Target, the SUMO-conjugating enzyme SCE1-like isoform X1 from Gossypium: MLQTNWEGGYFPLTLYFSEDYPSKPPKCKFPQSFFHPNVYPSGTICLSILNEDSGWRPAITVKQILVVIQDLLDARNAADPAQAEGYNILIHDADEYKRRVRLQAKQYPPLV

Starting nanobody binder, numbered sequentially along the chain: QVQLQESGGGLVQAGGSLRLTCALSERNLNAYVLGWFRQPPGKEREFVASLISRADITHYTDSVKGRFTISRDNAENTLYLQMNSLKTEDTAVYYCAAGFLSAPYSASDYTYWGQGTQVTVSS

Predicted complex (target, then binder):
Amino acid sequence: MLQTNWEGGYFPLTLYFSEDYPSKPPKCKFPQSFFHPNVYPSGTICLSILNEDSGWRPAITVKQILVVIQDLLDARNAADPAQAEGYNILIHDADEYKRRVRLQAKQYPPLV
Amino acid sequence: QVQLQESGGGLVQAGGSLRLTCALSERNLNAYVLGWFRQPPGKEREFVASLISRADITHYTDSVKGRFTISRDNAENTLYLQMNSLKTEDTAVYYCAAGFLSAPYSASDYTYWGQGTQVTVSS
Repeated sequence: MLQTNWEGGYFPLTLYFSEDYPSKPPKCKFPQSFFHPNVYPSGTICLSILNEDSGWRPAITVKQILVVIQDLLDARNAADPAQAEGYNILIHDADEYKRRVRLQAKQYPPLV
Repeated sequence: QVQLQESGGGLVQAGGSLRLTCALSERNLNAYVLGWFRQPPGKEREFVASLISRADITHYTDSVKGRFTISRDNAENTLYLQMNSLKTEDTAVYYCAAGFLSAPYSASDYTYWGQGTQVTVSS
């Protein structure tokens, strides 16, 4: 189990490697119902480098994947939403978005 | 809304070098897939190179590998394309573009585009 830091929370991240790896990307998942516009309700992360039909290349390392996931979380952009709830809150109510993100982060303190 | 403006195009002899610059209005370049495209005379716009986030993930179309280098300067909000060993086939209008990290890399998936700068390579 890997972790990423976002907004003060430390979120578990699971990478699923198929038999076809590295020809195909791993599937990267946060917990189900993770609140972020670019994360599907299943927890699957929507990223171009994780799409074999677009940005995935076999030379991409796990370290690089983690860096791009961190940049995705920090970007807070609204394009290509993977979940309607997070997207709608982000574009209509920035204070509520920040509140939901902070509340989620409190549920995932650092493992010590 | 990201605004992009290319510069640095011009006339150059084959074998020469040219550096294109793309000024972006966005301060956090790490939030984007950054790319260069080109449109040769009479042809459709085609992918040249892309650069993703702090991970330094780059991709080049086969015809420019080893000759072109995409890079950026986050402090200056600037994307670059260094073009070396230029060929007449590289003659085109060059466009910089920005897409979201969640989007595919094709031209149809980039959201923001510059107006283009002409590069002409003479024999």

All structures and outcomes below were predicted by computation rather than measured in an assay.

## Round 1

F100S+P104G, both in the binder's CDR3, was predicted to improve binding over the starting design. F100 had rested against target loop residues N77 and A79, whereas the smaller serine reached only N77. Position 104 grazed target S54 and G104, like the proline, also just reached target S48. Binder R54 lost a backbone hydrogen bond to target D71. These contacts did not explain the gain. The variant became the template, the design on which further substitutions were made.

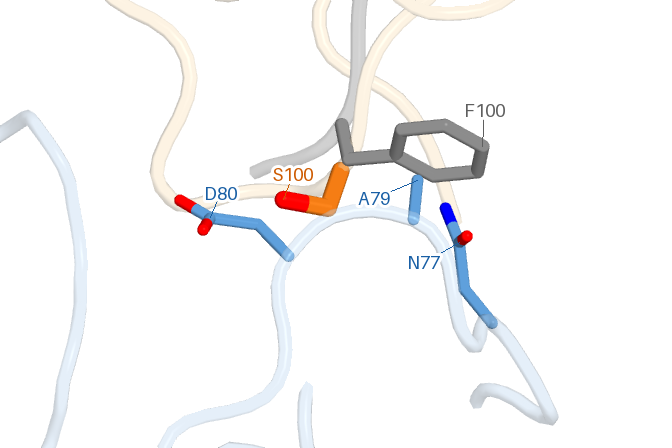
F100S near target N77, A79 and D80, with the old side chain in gray, the new in orange and target residues in blue. The close-ups each come from a single predicted structure, whose polar contacts are dashed; only those that persist from model to model count as bonds in the text.

## Round 2

Predicted binding was weaker with S100D+S102Y, and the template was retained. D100 added hydrogen bonds to target N77 and the backbone of A79 and D80. Y102 still lay against target C46 and D80 but lacked the serine's contact with L47 and hydrogen bond to D80. Those losses, or a carboxylate placed near the acidic D80, may have outweighed the new bonds.

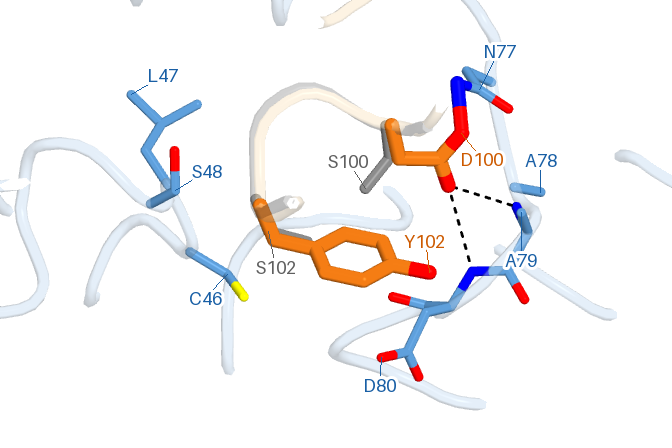
S100D+S102Y with target C46, L47, N77, A79 and D80.

## Round 3

The CDR3 pair G99L+Y105H was predicted to impair binding severely and was discarded. In the template, G99 only brushed target N77, and Y105 lay against target S54 and G55. The variant could not be placed reliably on the target, so its contacts were unknown. Replacing glycine can restrict a loop's shape, but neither substitution could be singled out.

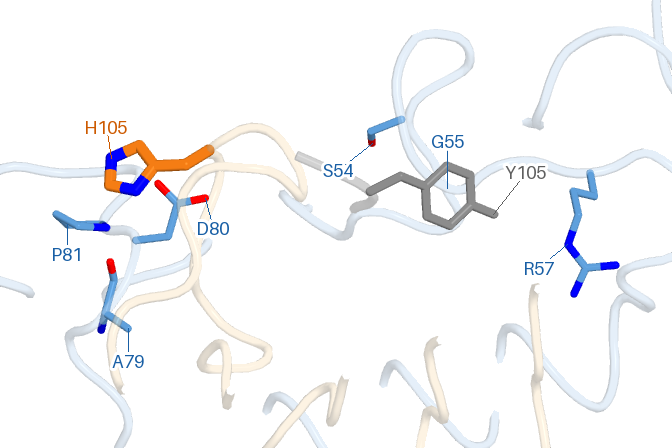
Y105H, laid onto the template's pose, near target S54, G55 and R57.

## Round 4

N30R+L101F left predicted binding essentially unchanged, so the template stood. Position 30, in CDR1, stayed at the fringe of target D71. F101 preserved the leucine's contacts with target L47, D71 and L72 and its backbone hydrogen bonds with S48, and also reached V68. Binder S53 gained contact with V68 too, and R54 recovered its backbone bond to D71. The site appeared to tolerate a larger hydrophobic residue, although the extra contacts brought no net benefit.

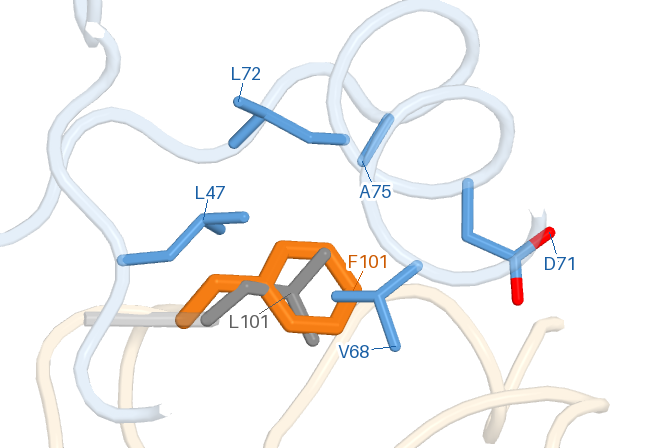
L101F among target L47, V68, D71 and L72.

## Round 5

The predicted effect of S100A+L101R was negative, and neither substitution was kept. A100 contacted target A79 and D80 instead of N77, while R101 retained the leucine's partners. Elsewhere, binder S102 gained a backbone hydrogen bond to target D80, and binder A31 lost contact with target A75. The arginine formed no salt bridge with target D71, so an uncompensated charge beside L47 and L72 was a plausible cost.

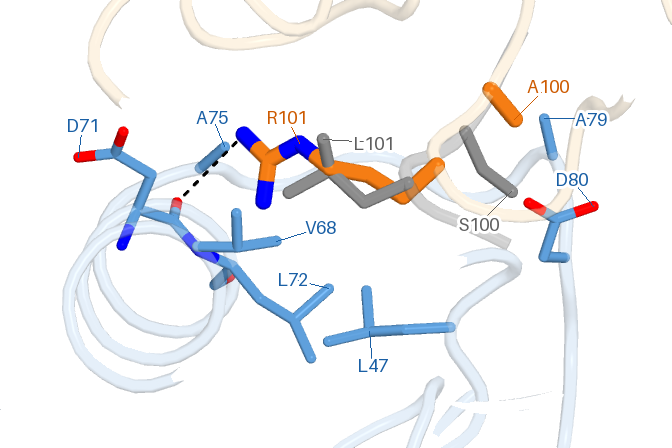
S100A+L101R with target L47, D71, L72, A79 and D80.

## Round 6

The V33I+S102Q variant was predicted to bind more tightly and became the template. In CDR1, isoleucine at 33 made only marginal contact with target S48, as valine had. Q102 stayed against target C46 and D80, exchanging the serine's L47 contact and D80 hydrogen bond for a bond to the C46 backbone. Binder H59 gained a hydrogen bond to target R57, and binder I52 lost its packing against target V68. Glutamine's longer reach may have helped, though its effect was not separated from that of V33I.

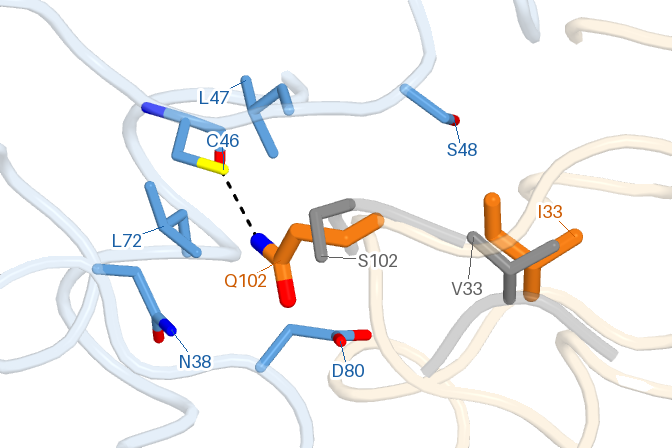
V33I+S102Q with target C46, L47, S48 and D80.

## Round 7

I57H+H59D, in CDR2, was predicted to weaken binding greatly and was not adopted. I57 had nestled against target I49, I60 and Q64. Histidine kept only I60 of these, turning to target R57 and the G55 backbone. D59 formed a salt bridge with R57 in place of the earlier hydrogen bond and packing, and binder Q102 and Y105 gained contacts. Losing the aliphatic fit at position 57 may have cost more than these additions returned.

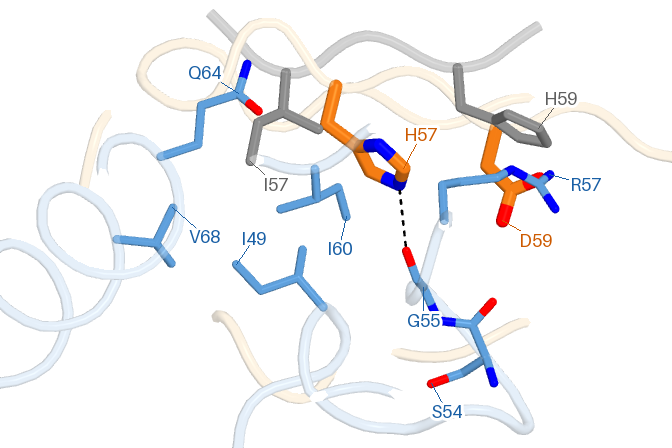
I57H+H59D with target I49, G55, R57, I60 and Q64.

## Round 8

With I57S+S100L, predicted binding was much weaker, and the template was unchanged. The substitutions removed the isoleucine that met target I49, I60 and Q64, and a serine that touched target N77 and hydrogen-bonded to D80. No dependable model of the complex emerged. The result was consistent with a need for hydrophobic bulk at 57, a small residue at 100, or both.

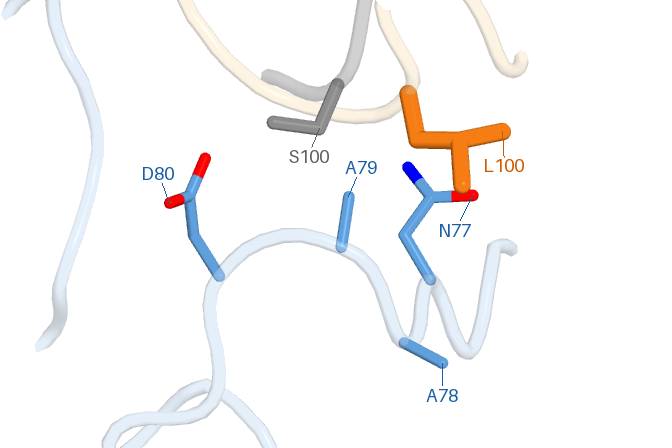
S100L, superimposed on the template's pose, beside target N77, A78, A79 and D80.

## Round 9

S100F+Q102N was predicted to impair binding and was set aside. The restored phenylalanine covered target N77 and A79 but could not supply the serine's hydrogen bond to D80. N102 still touched target C46, but bonded to the backbone of D80 instead of that of C46. Asparagine, one methylene shorter than glutamine, may have lacked the reach for the original bond.

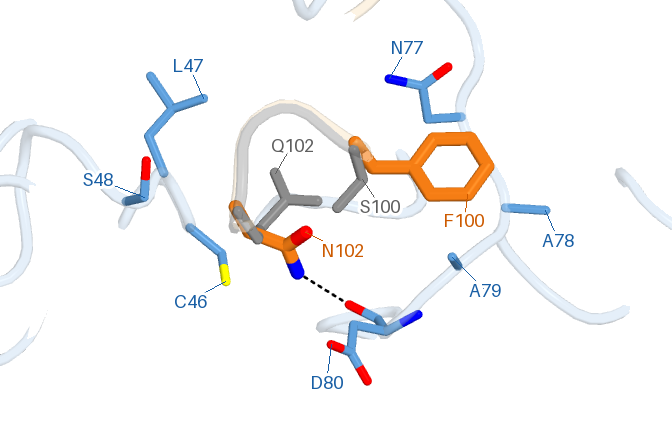
S100F+Q102N near target C46, N77, A79 and D80.

## Round 10

For A31S+Y105F the predicted effect was positive, and both substitutions entered the template. In CDR1, A31 had only skimmed target A75 and N77, whereas S31 settled against A75 and made a backbone hydrogen bond to N77. Without its hydroxyl, the ring at 105 shifted from target G55 to S54. Binder H59 now contacted G55 and bonded to its backbone, and binder Q102 reached target N38. The gain may have reflected small adjustments across all three binding loops.

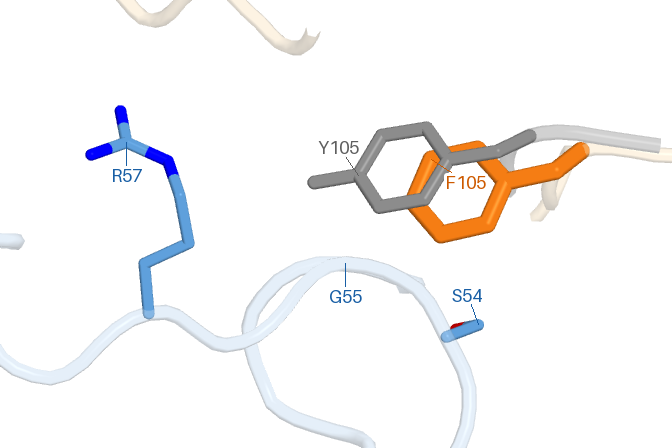
Y105F beside target S54, G55 and R57.

## Round 11

The S31Y+A103Q variant was predicted to bind more weakly and was dropped. Y31 spread over target D71, D74 and A75 but lost the backbone hydrogen bond to N77. Q103 kept the alanine's backbone bond to target S48. Binder I52 and S53 gained contacts, while L101 lost target L47 and Q102 lost its bond to target C46. The added bulk may have displaced CDR3.

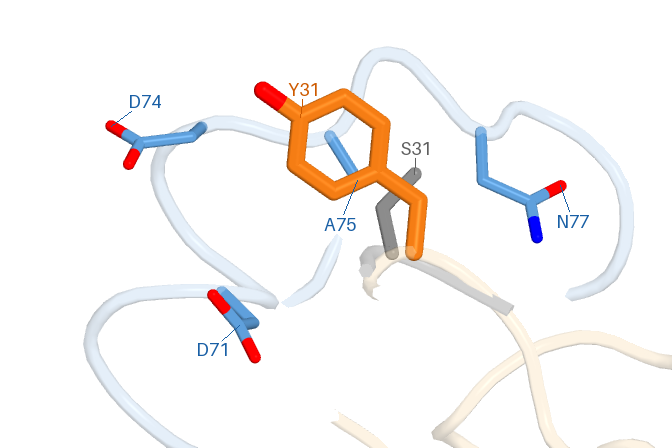
S31Y with target D71, D74, A75 and N77.

## Round 12

I52L+Q102R was predicted to weaken binding, leaving the template in place. In CDR2, L52 sat more closely against target I49 and V68, and binder S53 and R54 added hydrogen bonds to target D71. R102 formed a salt bridge with target D80 and reached A82, but left N38 and C46. Binder L101 also lost target L47 and its backbone pairing with S48, and H59 no longer rested on target R57. The new charge pair apparently did not compensate for these losses.

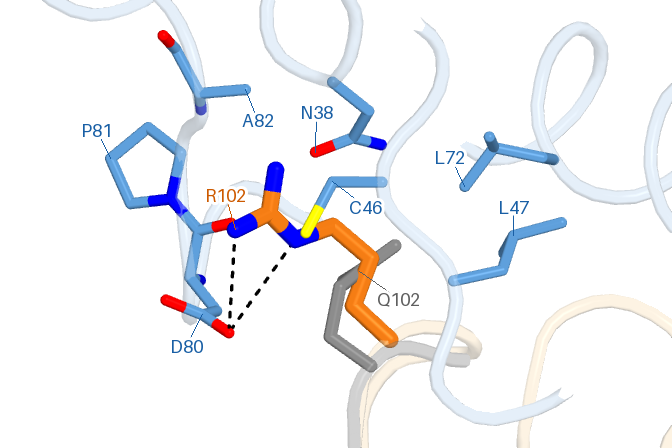
Q102R among target N38, C46, D80 and A82.

## Round 13

R54S+S100E had a strongly negative predicted effect and was rejected. Binder R54 had lain against V67 on the target helix and formed a salt bridge with D71, whereas serine offered only a hydrogen bond to D71. E100 engaged target N77, A78 and A79, which S100 had at most grazed, but binder Q102 lost contact with target D80. Loss of the salt bridge and a new negative charge near D80 were both plausible causes.

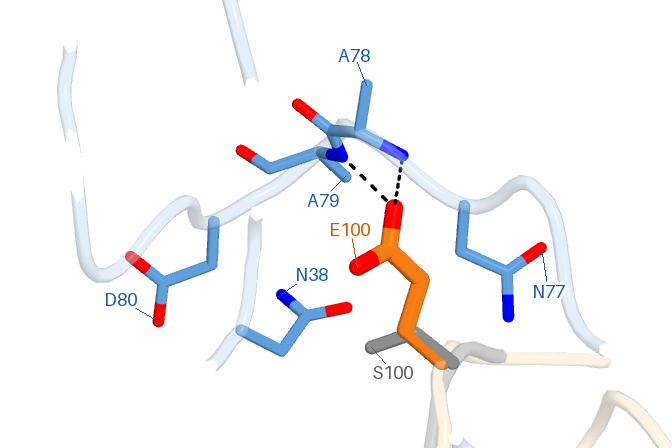
S100E beside target N77, A78, A79 and D80.

## Round 14

Q102L+A103S gave weaker predicted binding and was not carried forward. L102 kept the contacts with target N38, C46 and D80 and added L47, but its nonpolar side chain could not bond to the C46 backbone. S103 preserved the backbone bond to target S48. The result suggested that glutamine's amide mattered more than extra packing, although a cost from A103S was not excluded.

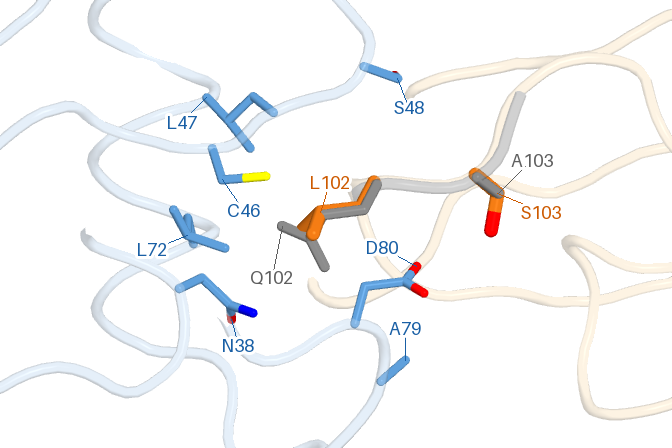
Q102L+A103S with target N38, C46, L47, S48 and D80.

## Round 15

N30F+S100Q was predicted to impair binding, and the template was kept. F30, like the asparagine, hardly reached target D71. Q100 lay against target N77 and A79 and bonded to the A79 backbone, but binder Q102 lost target D80 and binder R54 lost target V67. A longer side chain at 100 may have gained its contacts at the expense of others.

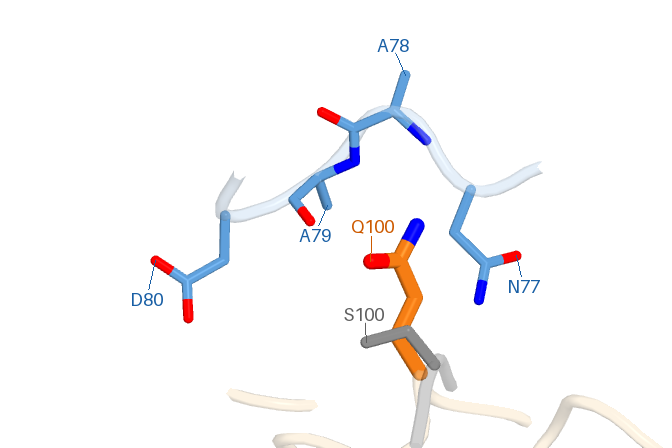
S100Q near target N77, A78, A79 and D80.

## Round 16

S31A+S100F, which restored two starting residues, was predicted to weaken binding and was not retained. A31 lost the backbone hydrogen bond to target N77 and only brushed A75. F100 again covered target N77 and A79, while binder Q102 lost contact with target D80. Either reversion could have accounted for the decline.

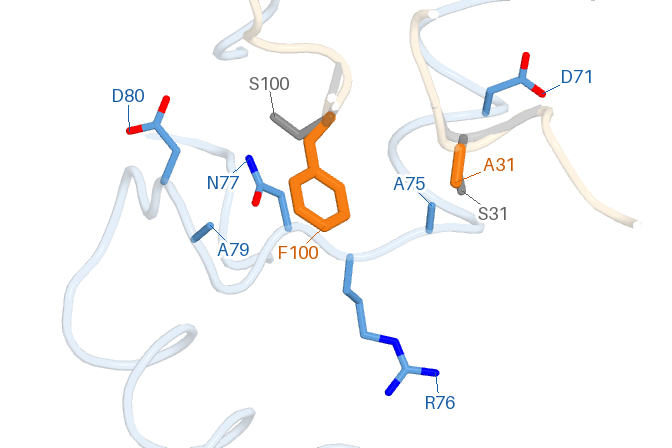
S31A+S100F with target A75, N77, A79 and D80.

## Round 17

Predicted binding was weaker for I33V+H59E, so the template remained. V33 made no stable target contact, where isoleucine had just reached S48. E59 stayed against target R57 and formed a salt bridge with it, but lost the histidine's packing and hydrogen bond at target G55. As in round 7, an acidic partner for R57 did not yield a better design, here perhaps because the G55 contacts were worth more.

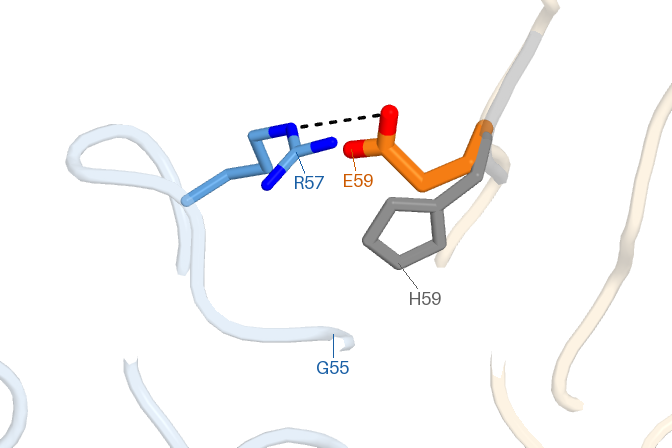
H59E beside target G55 and R57.

## Round 18

The H59T+S100L variant was predicted to bind far more weakly and was discarded. T59 hydrogen-bonded to target R57 but lost the histidine's packing there and all contact with G55. L100 lay against target N77 and A79, while binder Q102 lost both N38 and D80 of the target. Simultaneous disruption in CDR2 and CDR3 may have explained the size of the effect.

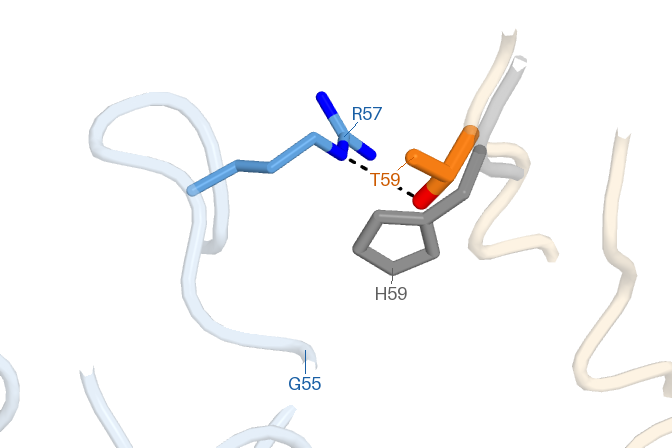
H59T beside target G55 and R57.

## Final design and predicted preferences

The best design was the round 10 template, carrying A31S+V33I+F100S+S102Q+P104G+Y105F. It was predicted to bind much more tightly than the starting nanobody, and its interface was modelled with moderate confidence.

Final sequence: QVQLQESGGGLVQAGGSLRLTCALSERNLNSYILGWFRQPPGKEREFVASLISRADITHYTDSVKGRFTISRDNAENTLYLQMNSLKTEDTAVYYCAAGSLQAGFSASDYTYWGQGTQVTVSS

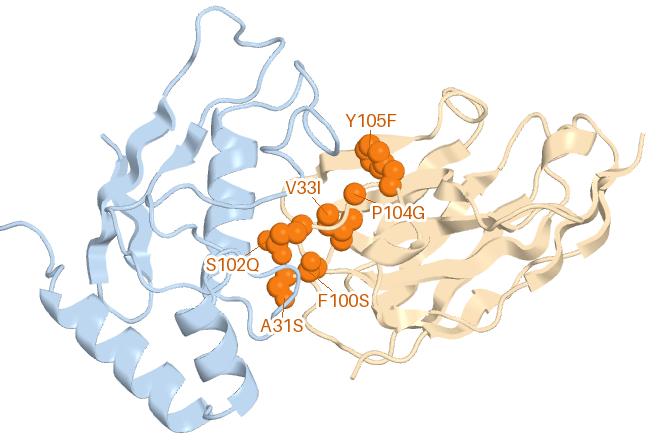
The final complex, with the target in pale blue, the binder in pale orange and side chains that differ from the start as orange spheres.

Because substitutions always came in pairs, preferences at single positions were inferred. In CDR2, the predictions favored arginine at 54 to pair with target D71, an aliphatic residue at 57 against target I49, I60 and Q64, and histidine at 59 to span target G55 and R57. Binder A55 and T58, which were never varied, added backbone hydrogen bonds to target Q64 and R57, respectively.

In CDR3, they favored a hydrophobic residue at 101, leucine or apparently phenylalanine, against target L47, V68 and L72, with the backbones of 101 and 103 bonded to target S48. Glutamine suited 102, where its neutral amide reached the target C46 backbone. The best combination also had serine at 100, glycine at 104 and phenylalanine at 105 against target S54. In CDR1, the small S31 met target A75 and N77, with binder Y32 also against N77.

The predictions disfavored designs with larger or acidic residues at 100, arginine at 101 or 102, tyrosine at 31, polar residues at 57, or replacements for R54 or H59. New salt bridges and extra packing did not improve predicted binding in variants that gave up the contacts of binder I57, H59 or Q102.